# Shaping a nanobody against a carrier domain protein

Our target is a carrier domain-containing protein from Gammaproteobacteria. The site is mostly helical, bringing together the start of the chain, a patch further along, and a stretch near the end.

The target sequence: MPESLIRTGIENKLLEQINVTASQATRGKEPCLQSYDKDIRIADLGLDSLKLVELVFELEAEFGIDVDESMLIQVSTLGDLVELIFTAIHAEVAT

Our starting nanobody: EVQLVESGGGLVQAGGSLRLSCVASGIIGSNNFLAWYRQPPGNERDWVATIYFDLTEYADSVKGRFTVSRDNAKNTLYLQMNSLEPEDTATYYCWDKFRDIWGQGTLVTVSS

This is the structural model for those sequences.
Amino acid sequence: MPESLIRTGIENKLLEQINVTASQATRGKEPCLQSYDKDIRIADLGLDSLKLVELVFELEAEFGIDVDESMLIQVSTLGDLVELIFTAIHAEVAT
Amino acid sequence: EVQLVESGGGLVQAGGSLRLSCVASGIIGSNNFLAWYRQPPGNERDWVATIYFDLTEYADSVKGRFTVSRDNAKNTLYLQMNSLEPEDTATYYCWDKFRDIWGQGTLVTVSS
């Protein structure tokens, strides 16, 4: 129960941040994603490398975590990113 | 260091209402997982409600009667308890999951 709620909160905030970041590329007219899907590939979001870096910075600030770029190399899908954030949250607050 | 302090408990008649508060003594930020638990006299501690960002969950026994909310500017978690029943009599505790800290508890007594 707690883990499921935490993951859902991460998914919601991830969707928000993706749509904010992508709106700069689409002139803010329509959200890039209508709903979260763990199987969506990050490469398919249509974000250039600068926008991807911006997305990571915003997620770090939102969740109070520090995400190493080497960890991101292993992330292919939104589901992978949610699990990376979930793991990072628990590492940060446990100390 | 963060400490949690509950308040607002007391004696109330059945059908009445109370609002509990849980104040954090430090900065807890927006990414926090907060919950209310209660321990009826002579029984184990039971989950009541949870809040994470804008998401809330409630135990079936309190759904529709209790509302959890928070004010991040005041570092305060609230539990609005309506339509109270004698079975709601318990010591109520707030819990911060990520820090694994509990408050001292506040006693709620609901008389019939």

Numbering runs sequentially along each chain, with no antibody scheme. All structures here are modeled, so take every effect on binding as a prediction. We compare each mutant with the template, the best design so far, and every mutation is in the nanobody.

## 1. F33W + E57I

We look first at F33W + E57I, and the prediction is much reduced binding. In the template, Phe33 in CDR1 lies against the target's Pro2, Leu5 and Ile6, while Glu57 in CDR2 touches Leu5. The mutant has no reliable placement. Tryptophan may crowd this patch, but we cannot separate the two mutations.

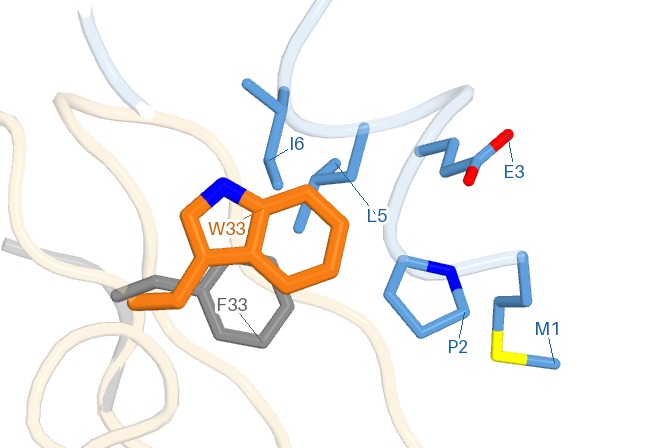
F33W, overlaid on the earlier pose near the target's Pro2, Leu5 and Ile6, with the old side chain gray, the new one orange and target residues blue. The close-ups each come from a single predicted structure, whose polar contacts are dashed; the description keeps to bonds found in a majority of the models.

## 2. Y52W + L55T

For Y52W + L55T, predicted affinity is far lower than the template's. These CDR2 residues share one target helix: Tyr52 covers Leu5, Ile6 and Gly9, and Leu55 meets Leu5 and Thr8. With a larger ring and a shorter, more polar neighbor, the model finds no convincing fit. Either mutation could be responsible.

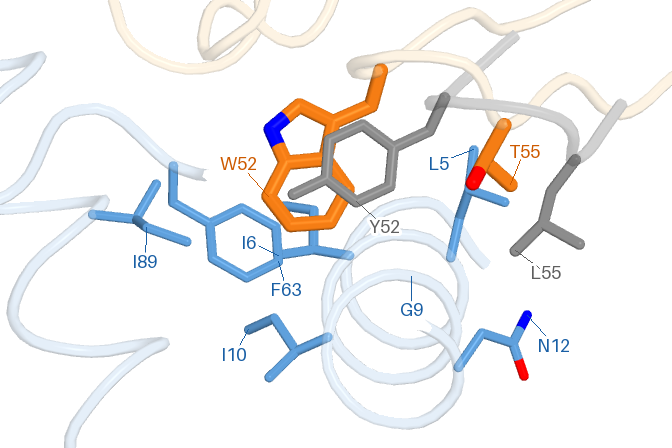
Y52W + L55T beside the target's Leu5, Ile6, Gly9 and Asn12.

## 3. K97Y

Now take K97Y, which improves predicted affinity. Lys97 in CDR3 touches the target's Pro2 and Ile6. Tyrosine keeps both contacts, then also rests against the target's His90 and hydrogen bonds to it. A ring tipped with a hydroxyl plausibly suits this spot, where nonpolar surface adjoins a polar side chain. This mutant becomes the template.

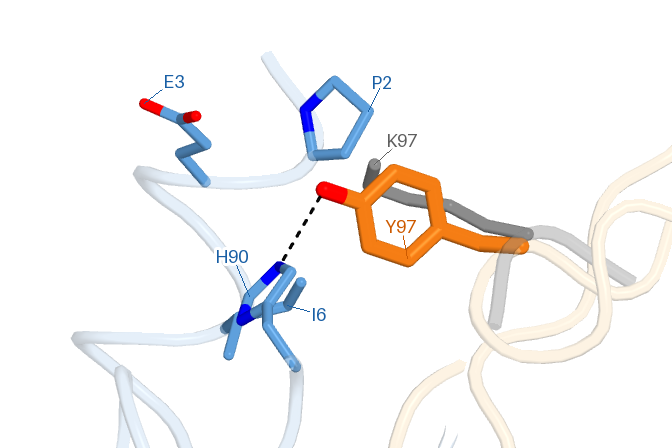
K97Y with the target's Pro2, Glu3, Ile6 and His90.

## 4. F98W

F98W, placed in the new template, seems unfavorable to modeled binding. Phe98 in CDR3 nestles among the target's Ile6, Ile89, His90 and Val93. Tryptophan keeps these and reaches Phe86, and the nanobody's Trp95 now meets the target's Pro2. But our Tyr97 switches its hydrogen bond from the target's His90 to Glu3, so the extra bulk may disturb a good arrangement next door.

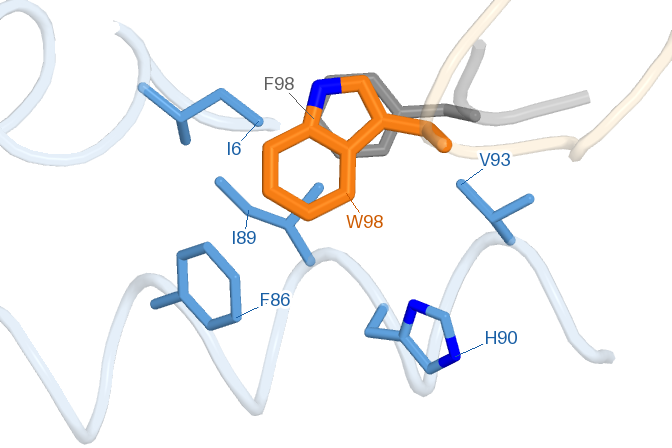
F98W among the target's Ile6, Phe86, Ile89, His90 and Val93.

## 5. F98V

F98V is probably a much worse binder, the model predicts. Valine keeps only the target's Val93, losing Ile6, Ile89 and His90. It appears too short to bridge the two helices. With both a larger and a smaller residue falling behind, phenylalanine looks well sized.

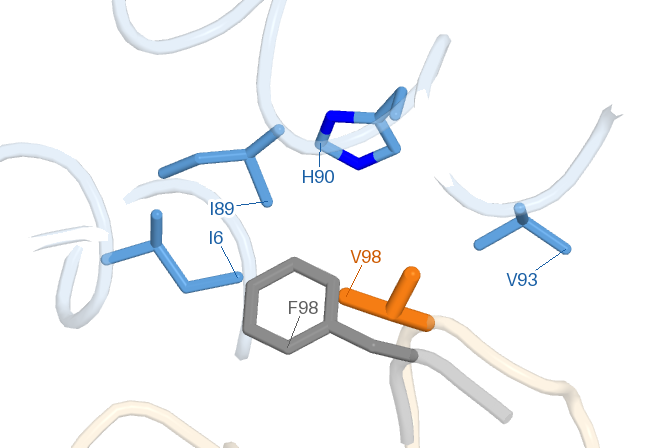
F98V facing the target's Ile6, Ile89, His90 and Val93.

## 6. L55M

Here L55M lowers predicted binding. Methionine preserves leucine's contacts with the target's Leu5 and Thr8 and adds Gly9, so the contacts alone don't explain the drop. Perhaps a flexible chain costs more to hold in place than a compact, branched one.

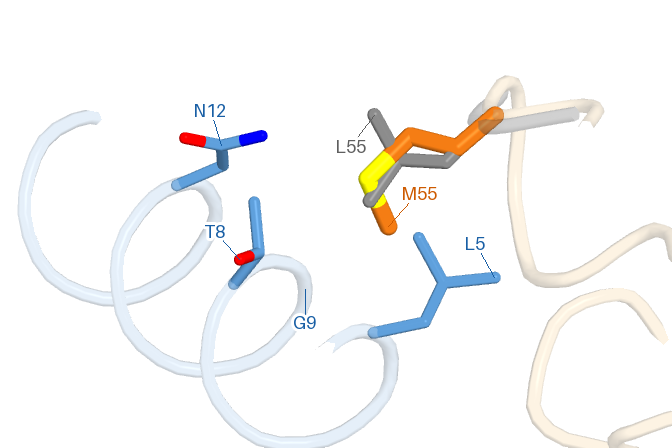
L55M along the target's Leu5, Thr8, Gly9 and Asn12.

## 7. N31K + F33I

We turn to N31K + F33I, and the predicted call is sharply reduced binding. In this template, Asn31 in CDR1 touches the target's Phe63 and hydrogen bonds to the backbone of Glu62. Lysine keeps only the Phe63 contact. Meanwhile, Ile33 retains the target's Ile6 but gives up Pro2 and Leu5. Both losses could matter.

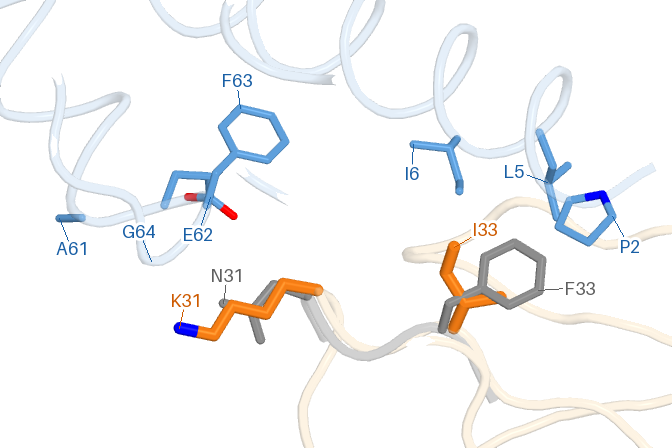
N31K + F33I near the target's Pro2, Leu5, Ile6, Glu62 and Phe63.

## 8. L55K

With L55K, expected affinity is far below the template's. Leucine offers a nonpolar surface to the target's Leu5 and Thr8, whereas the lysine mutant cannot be positioned with confidence. A long, charged side chain is probably a poor partner for that surface.

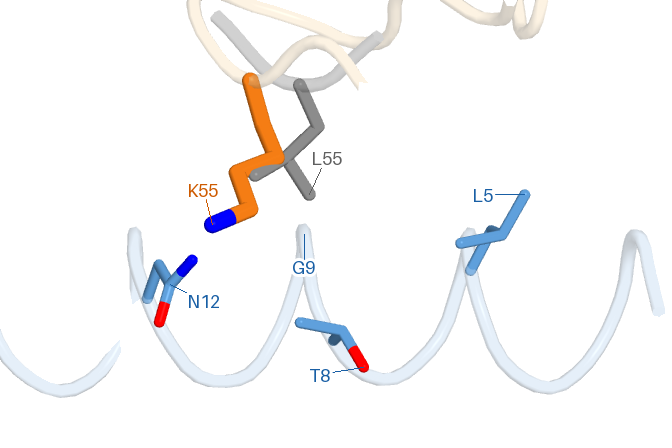
L55K next to the target's Leu5, Thr8, Gly9 and Asn12.

## 9. T50I + E57D

Next is T50I + E57D, which weakens predicted affinity. Both CDR2 positions originally touch the target's Leu5. Ile50 keeps it and adds Met1, but the shorter Asp57 loses Leu5 and only grazes Met1. Our Tyr97 also stops nestling against the target's His90. These losses may outweigh the gain, though neither mutation is tested alone.

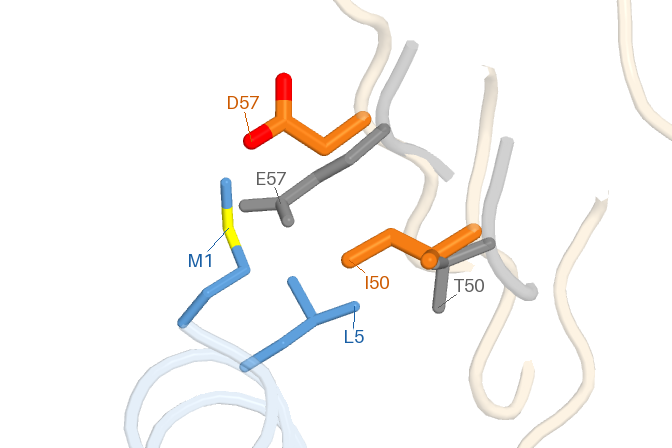
T50I + E57D beside the target's Met1 and Leu5.

## 10. F53Y + L55Y

F53Y + L55Y appears highly unfavorable to predicted binding. Phe53 in CDR2 lies against the target's Lys13, Glu62 and Phe63, and Leu55 against Leu5 and Thr8. With tyrosine at both positions, no dependable pose emerges. Added bulk or poorly accommodated hydroxyls could be the reason.

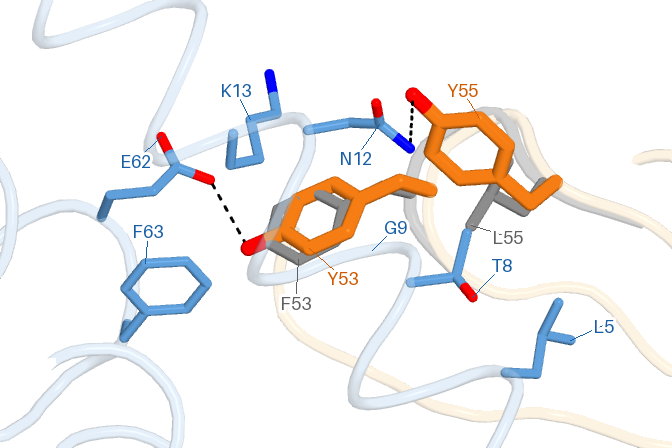
F53Y + L55Y near the target's Leu5, Thr8, Lys13, Glu62 and Phe63.

## 11. Y52W

Y52W by itself is expected to make a much worse binder. The ring keeps the target's Ile6 but trades Leu5 and Gly9 for Phe63 and Ile89. Although our Trp95 gains the target's Pro2, our Phe53 loses Lys13 and our Leu55 loses Thr8. Glycine's lack of a side chain leaves a shallow hollow that tyrosine may fit better than tryptophan. This mutation could account for much of the second mutant's drop.

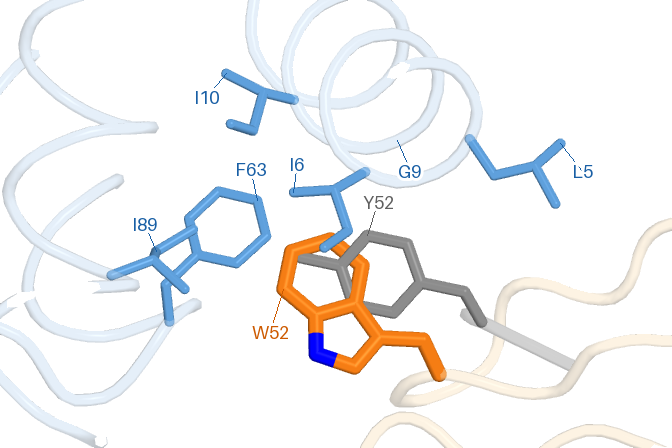
Y52W among the target's Leu5, Ile6, Gly9, Phe63 and Ile89.

## 12. L55F

Here L55F lowers modeled binding. The ring keeps the target's Thr8 and picks up Gly9 and Asn12, but leaves Leu5. Since methionine keeps Leu5 and still falls behind, leucine's particular shape seems to matter beyond that contact.

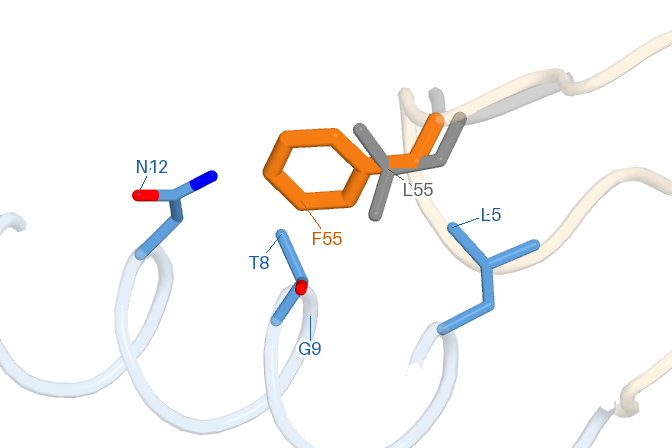
L55F with the target's Leu5, Thr8, Gly9 and Asn12.

## 13. N31Y + E57V

We look now at N31Y + E57V, and the prediction is reduced binding. Tyr31 touches the target's Phe63 and Gly64 but lacks asparagine's hydrogen bond to the Glu62 backbone. Val57 still meets the target's Leu5. The missing bond is a possible cause, although removing the nanobody's charge at position 57 may also count.

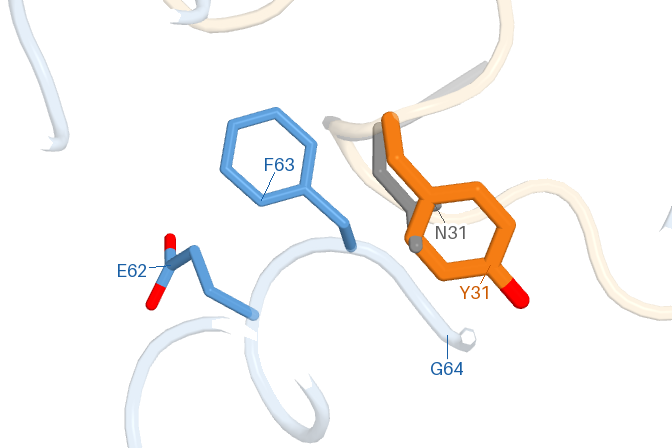
N31Y beside the target's Glu62, Phe63 and Gly64.

## 14. Y52V + Y97K

For Y52V + Y97K, computed affinity is much lower, and the binding geometry is uncertain. We remove the ring covering the target's Leu5, Ile6 and Gly9, along with the ring bonded to His90. Restoring lysine undoes an earlier gain, and valine probably covers too little of the helix.

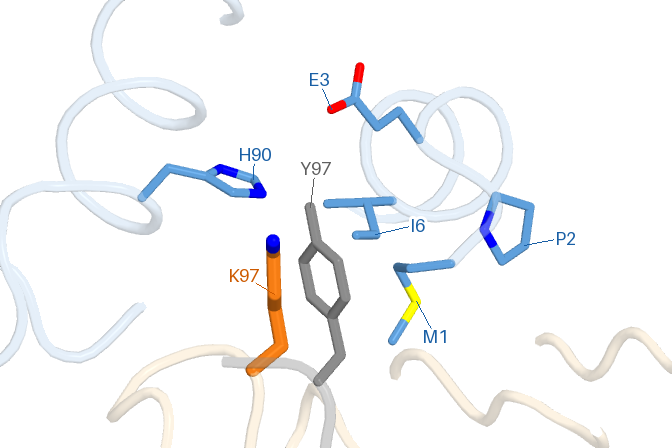
Y97K near the target's Pro2, Glu3, Ile6 and His90.

## 15. F53W + L55W

Consider F53W + L55W, which greatly weakens predicted affinity. The template's contacts from position 53 to the target's Lys13, Glu62 and Phe63, and from 55 to Leu5 and Thr8, give way to an unresolved pose. Two tryptophans so close together may overcrowd CDR2.

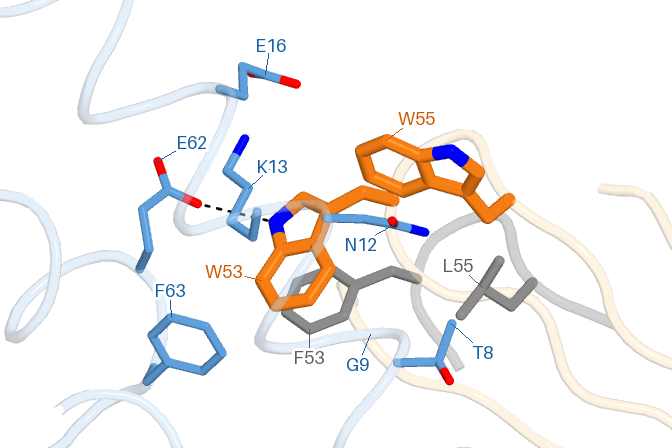
F53W + L55W near the target's Thr8, Gly9, Asn12, Lys13 and Phe63.

## 16. F53Y + Y97T

F53Y + Y97T seems strongly unfavorable to modeled binding, and it yields no trustworthy placement. Threonine is probably too short to span the target's Pro2, Ile6 and His90 as Tyr97 does. Tyr53 brings a hydroxyl to the ring that lay by the target's Lys13, Glu62 and Phe63. Both mutants carrying it fare badly, but each has another mutation too.

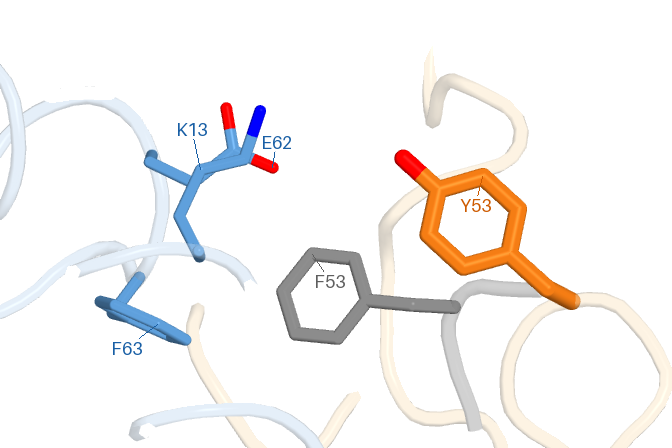
F53Y with the target's Lys13, Glu62 and Phe63.

## 17. F33Y + F53L

F33Y + F53L is probably a better binder, by prediction. Tyr33 preserves the ring's contacts with the target's Pro2, Leu5 and Ile6. Leu53 gives up the target's Lys13, Glu62 and Phe63 and settles against Gly9. The contacts don't explain the gain. A smaller residue may let CDR2 sit more comfortably, but we cannot credit either mutation alone. Both enter the template.

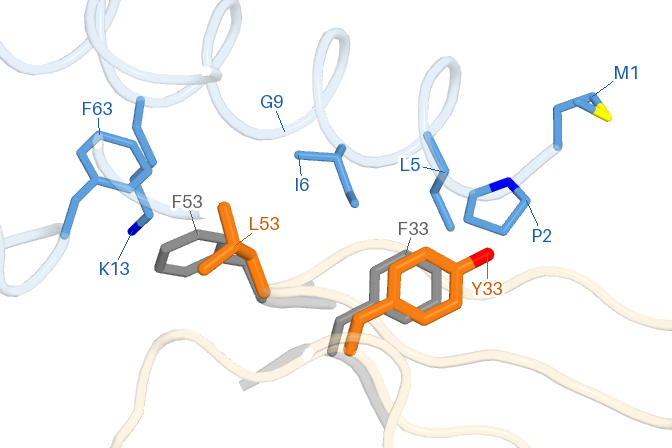
F33Y + F53L around the target's Pro2, Leu5, Ile6, Gly9, Lys13 and Phe63.

## What this target asks of a binder

Our best design carries F33Y + F53L + K97Y. It is predicted to bind far better than the starting nanobody, with moderate confidence in its interface.

The final sequence: EVQLVESGGGLVQAGGSLRLSCVASGIIGSNNYLAWYRQPPGNERDWVATIYLDLTEYADSVKGRFTVSRDNAKNTLYLQMNSLEPEDTATYYCWDYFRDIWGQGTLVTVSS

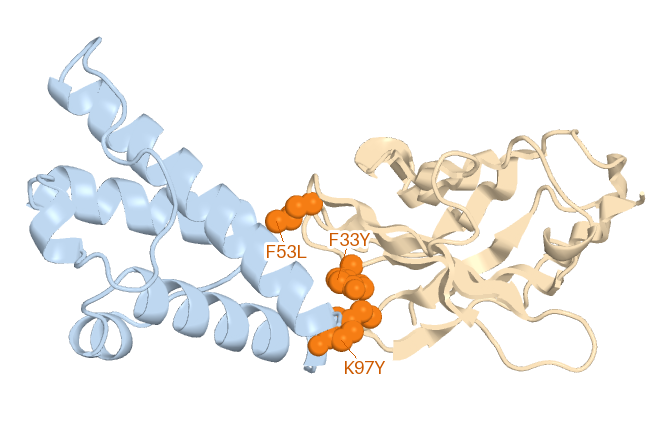
The final complex, with the target pale blue, the nanobody pale orange and side chains that differ from the start as orange spheres.

The predictions favor covering the target's Pro2, Leu5, Ile6 and Gly9 with medium-sized rings, here the nanobody's Tyr33 and Tyr52. In CDR3, they favor Tyr97 to hydrogen bond with the target's His90, and Phe98 to bridge Ile6, Ile89, His90 and Val93.

Along the first helix, they favor compact nonpolar residues: leucine at nanobody position 55 and, at least alongside Tyr33, at 53. Our Asn31, Thr50 and Glu57 remain at the edges, though their replacements are tested only in pairs and Asn31's hydrogen bond is absent from the final model.

They argue against tryptophan at 52 or 98, a small residue at 98, and charge or extra bulk at 55. On this surface, a close fit appears to matter more than reaching additional target residues.